The target is an HPt domain-containing protein from Gemmatimonadota: MDLSQYAELFLAESREHLSACNQLLLEWERQPAGLTPVSGLFRAVHTVKGMAATMGYARVTDLAHRMESLLDVLRRGAHPATDQLLQLLFRARDALERAVELSVVGRERELEVAEIVADLEHAALRVAAGKVGTPAEAPSEAGGRSSRRRRRAAWCR

We start from this 79-residue minibinder: PPSPPRPFSEEEENRREERALWRQFAENAEDFLEGDYDPSLLRFALRLLRQVREEFPELGDDDRDELEATIRALEDFLQ

The site is mostly helical. The target offers a largely nonpolar surface made of Y6, L9, F10, G50, M51, A53, T54 and M55, with polar Q5, E13, H46 and T47 around it and M1 and L3 in a loop at the start of the chain. The binder meets it with its first two helices and the loop between them. All the structures and outcomes we will see are computed, and none has been checked by experiment.

## E55L

We begin in the binder's second helix, where E55 lies against target Q5 and hydrogen-bonds to it. Leucine here is predicted to be tolerated, with no real change. It loses the hydrogen bond but touches both Q5 and Y6 of the target, perhaps an even trade. We keep the starting sequence as the working design.

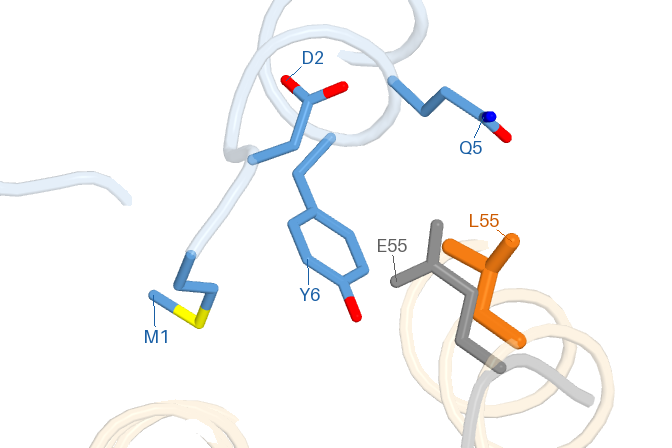
E55L beside target Q5 and Y6, with the old side chain gray, the new one orange and target residues blue. In every panel, a dashed line is a polar contact in that particular model; the text counts only contacts that most of the models share.

## L48F

On the same helix, binder L48 rests against target Y6 and L9. Phenylalanine is predicted to be severely damaging. The mutant has no reliable bound arrangement, so we cannot read its contacts, though the larger, rigid ring may simply not fit. Leucine stays.

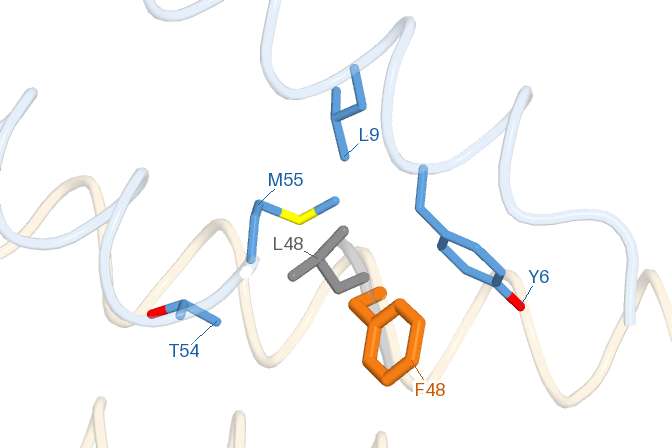
L48F laid onto the earlier design's pose, with target Y6, L9, T54 and M55.

## L21F, F25A and N28Q

Now we change the binder's first helix. L21 touches target M1, L3 and Y6; F25 touches target Y6, T54 and M55; and N28 touches target T54. Together, these mutations are predicted to strengthen binding, and the mutant becomes the working design.

F21 keeps the leucine's partners and adds target M55, while A25 only grazes T54. Q28 reaches target A53 as well as T54. Elsewhere, binder Q24 gains a hydrogen bond to the A53 backbone, and binder L48 loses target L9. Possibly the new ring takes over some of the old ring's job, but we cannot credit any single mutation.

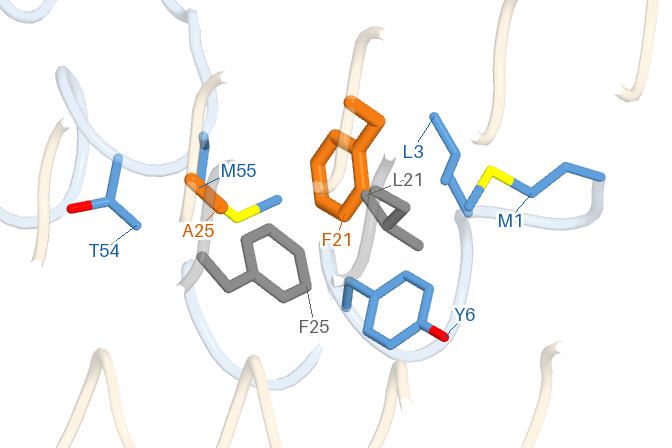
L21F and F25A with target M1, L3, Y6, T54 and M55.

## L41A, F44W and V52F

In the binder's second helix, L41 contacts target T47, G50 and M51, and V52 contacts target Y6. Between them, F44 nestles among target L9, F10, E13, M51, T54 and M55. The predicted effect of changing all three is strongly negative, so we carry none forward.

A41 retains only target G50. W44 keeps the same neighbors, and F52 still touches Y6, adding a backbone hydrogen bond. Binder E18 gains a hydrogen bond to target M1, but binder Q24 loses its bond to T54 and binder D36 lets go of H46. Lost packing and crowding are both plausible, and this mutant cannot separate them.

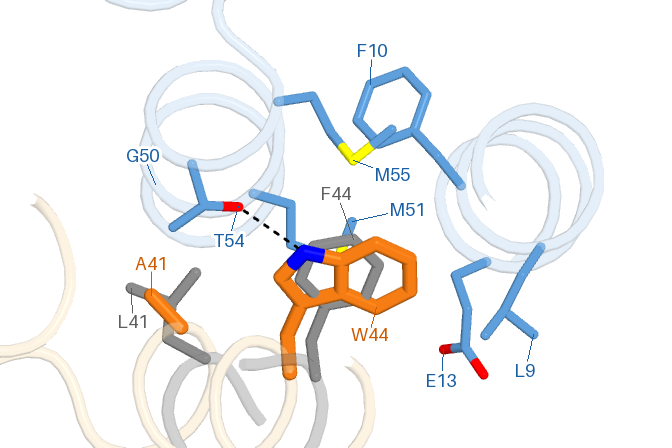
F44W and L41A with target L9, F10, E13, G50, M51, T54 and M55.

## D61E

D61, in the binder's third helix, has no lasting contact with the target. Glutamate leaves predicted binding about where it was. It keeps the charge and also stays clear of the target, which probably explains the result. We keep aspartate.

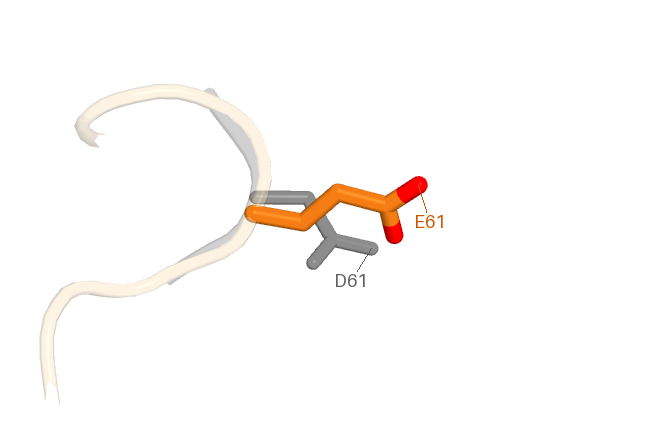
D61E, with the old binder laid onto the new pose and no target residue close enough to draw.

## F44I

Here we change binder F44 alone, the ring surrounded by target L9, F10, E13, M51, T54 and M55. Isoleucine is expected to reduce affinity sharply, and no dependable pose emerges. It is still hydrophobic, but a shorter, branched side chain probably cannot cover the same surface as the flat ring. F44 stays.

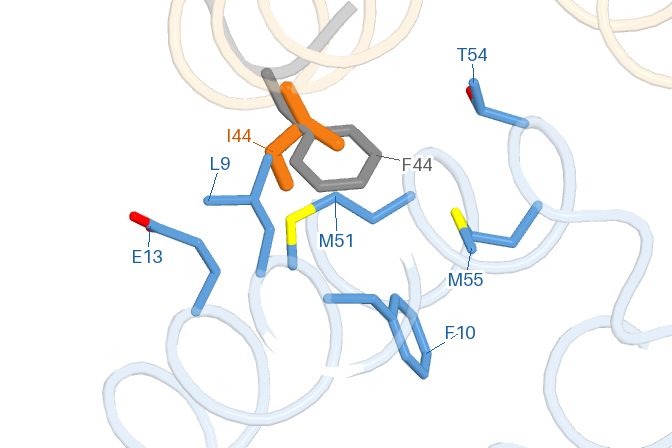
F44I laid onto the earlier design's pose, with target L9, F10, E13, M51, T54 and M55.

## N14T

N14, in the binder's first helix, just brushes target M1. Threonine is predicted to be neutral. It makes no consistent target contact, and there was apparently little to lose. The working design is unchanged.

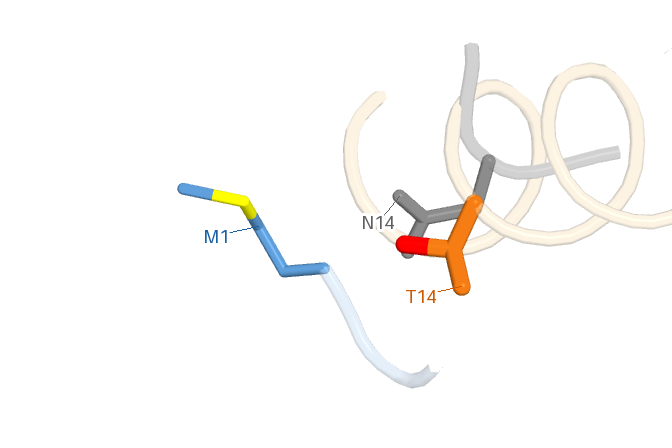
N14T near target M1.

## Q24N

Further along that helix, binder Q24 hydrogen-bonds to the backbone of target A53 and T54. Shortening it to asparagine is predicted to be advantageous, and we adopt it. The same hydrogen bonds remain, so the contacts alone do not explain the gain. A shorter amide may give up less freedom of movement in making them.

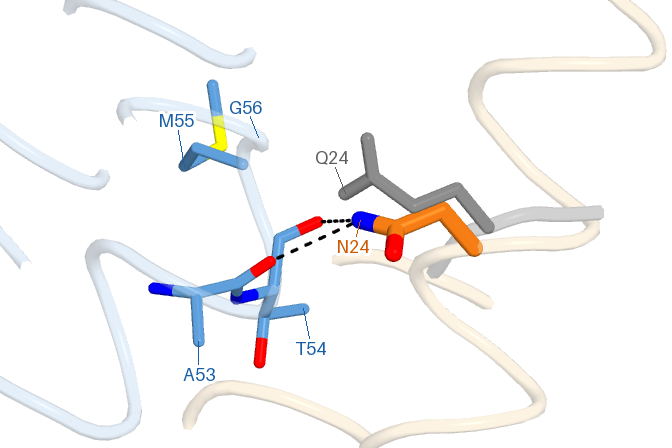
Q24N with target A53, T54, M55 and G56.

## A45S

Binder A45, next to F44, has no persistent target contact. Serine is expected to enhance affinity, so it joins the working design. It only grazes target T54. A small hydroxyl could suit the neighboring threonine, but no hydrogen bond to the target appears, and the reason stays uncertain.

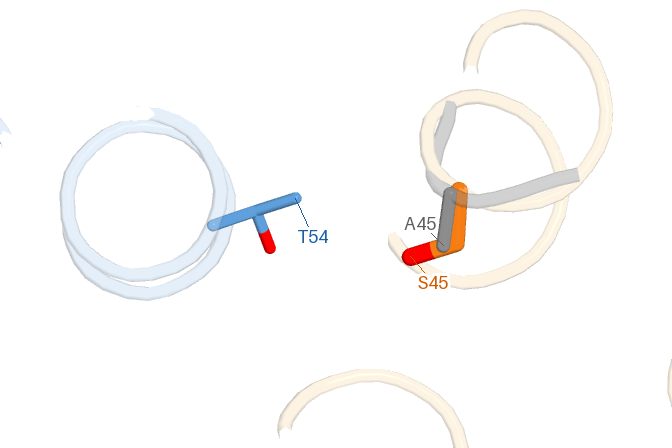
A45S beside target T54.

## D38T, S40A and R64Q

In the binder's connecting loop, D38 touches target H46 and hydrogen-bonds to target T47. Binder S40 skims target H17 and T47, while binder R64 makes no stable contact. The combination is predicted to be tolerated without a gain, and we leave it behind.

T38 keeps the T47 bond and touches target R43 instead of H46; A40 and Q64 behave like their predecessors. Binder D36 now holds H46 only through a backbone hydrogen bond, and binder L48 loses target M55. This polar edge seems able to rearrange at little cost.

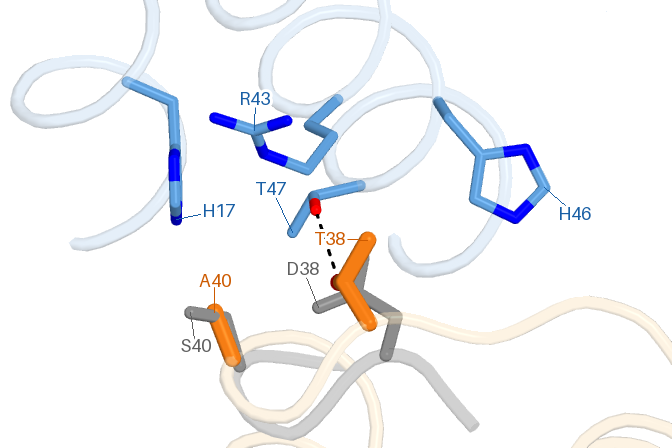
D38T and S40A with target H17, R43, H46 and T47.

## L48F in the current design

Binder L48 now sits against target Y6 and M55, and we try phenylalanine in this setting. The mutation is predicted to weaken binding greatly. This time we have a pose, and the ring touches the same residues as leucine. Both attempts are consistent with a space that suits leucine's size and shape, so we retain it.

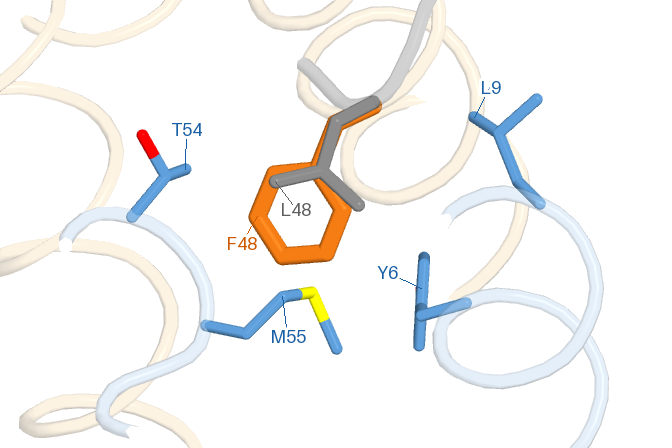
L48F with target Y6, L9, T54 and M55.

## V52A

One helical turn on, binder V52 leans on target Y6. The predicted effect of alanine is negative. Its lone methyl group hardly reaches the tyrosine, suggesting that valine supplies useful nonpolar cover for the ring. We keep valine.

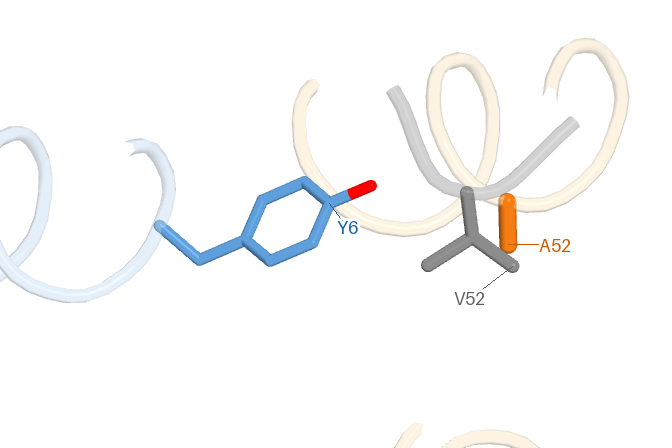
V52A beside target Y6.

## D38T

Now we isolate the mutation of binder D38, which contacts target H46 and hydrogen-bonds to target T47. Predicted affinity is essentially unchanged. Threonine keeps the T47 bond but leaves H46. Binder D36 again switches to a backbone bond with H46, binder E55 gains a bond to target Y6, and binder L48 loses target M55. The negative charge looks dispensable here, but with no gain, aspartate stays.

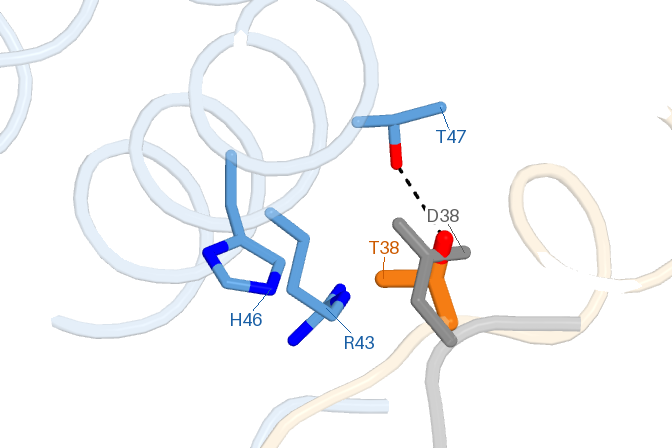
D38T, with the old binder laid onto the new pose, near target R43, H46 and T47.

## P5G

P5 lies in the binder's opening loop, without regular target contact. Glycine is predicted to be tolerated, neither helping nor hurting. It makes no such contact either, so any added flexibility is probably too remote to matter. We keep proline.

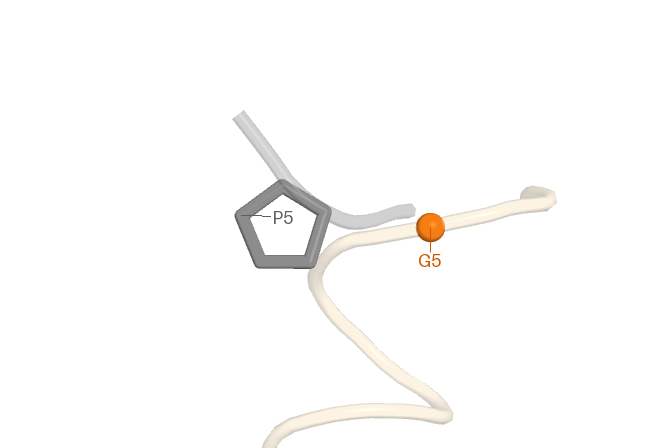
P5G, with the old binder laid onto the new pose and no target residue near enough to show.

## Q51D

Back in the second helix, binder Q51 lies against target Y6. Aspartate is predicted to be damaging. It still touches Y6, although binder L48 loses target M55, a loss we also saw in neutral mutants. A likelier explanation is that a short, charged side chain suits the aromatic ring poorly and supports a helix less well. Glutamine stays.

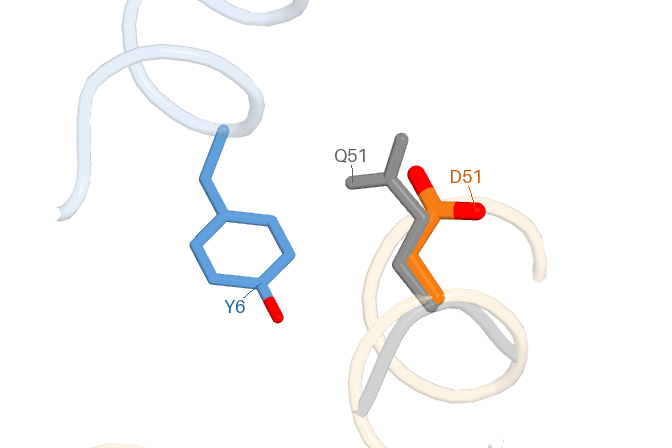
Q51D, with the old binder laid onto the new pose, beside target Y6.

## N14K

In the working design, binder N14 now hydrogen-bonds to the backbone of target M1. Lysine makes no appreciable difference to predicted binding. It loses that bond and only brushes M1, which suggests, as threonine did, that this position contributes little. We keep asparagine.

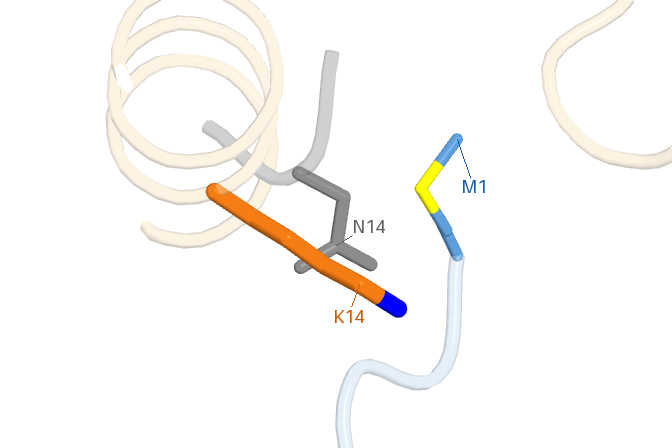
N14K near target M1.

## The design and its lessons

The best design overall carries L21F, Q24N, F25A, N28Q and A45S: PPSPPRPFSEEEENRREERAFWRNAAEQAEDFLEGDYDPSLLRFSLRLLRQVREEFPELGDDDRDELEATIRALEDFLQ

It is predicted to bind far better than the starting design, with a confidently modelled interface.

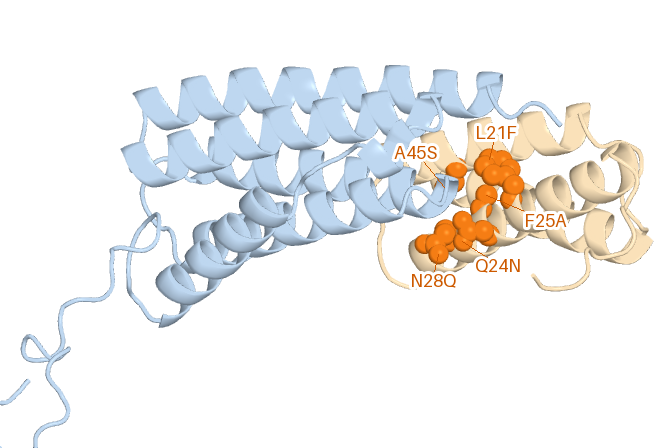
The whole final complex, with the target pale blue, the binder pale orange and side chains that differ from the start as orange spheres.

So what does this target want? The predictions favor a closely fitted nonpolar center: phenylalanine at binder position 44, among target L9, F10, M51, T54 and M55, and leucine at 48, against target Y6 and M55. Target Y6 is further covered by binder V52 and neutral Q51. In the first helix, they favor F21, A25 and Q28 as a set, and a short amide at 24 facing the backbone of target A53 and T54. Serine is preferred to alanine at binder position 45.

Binder L41 against target G50 and M51, and the salt bridge from binder R47 to target E13, belong to the modelled interface but are not tested individually. Binder positions 5, 14, 38, 55 and 61 accept the substitutions tried. The predictions argue against isoleucine at 44, phenylalanine at 48, alanine at 52, aspartate at 51, and the combination of L41A, F44W and V52F. In the center, they favor the right shape over hydrophobic bulk alone.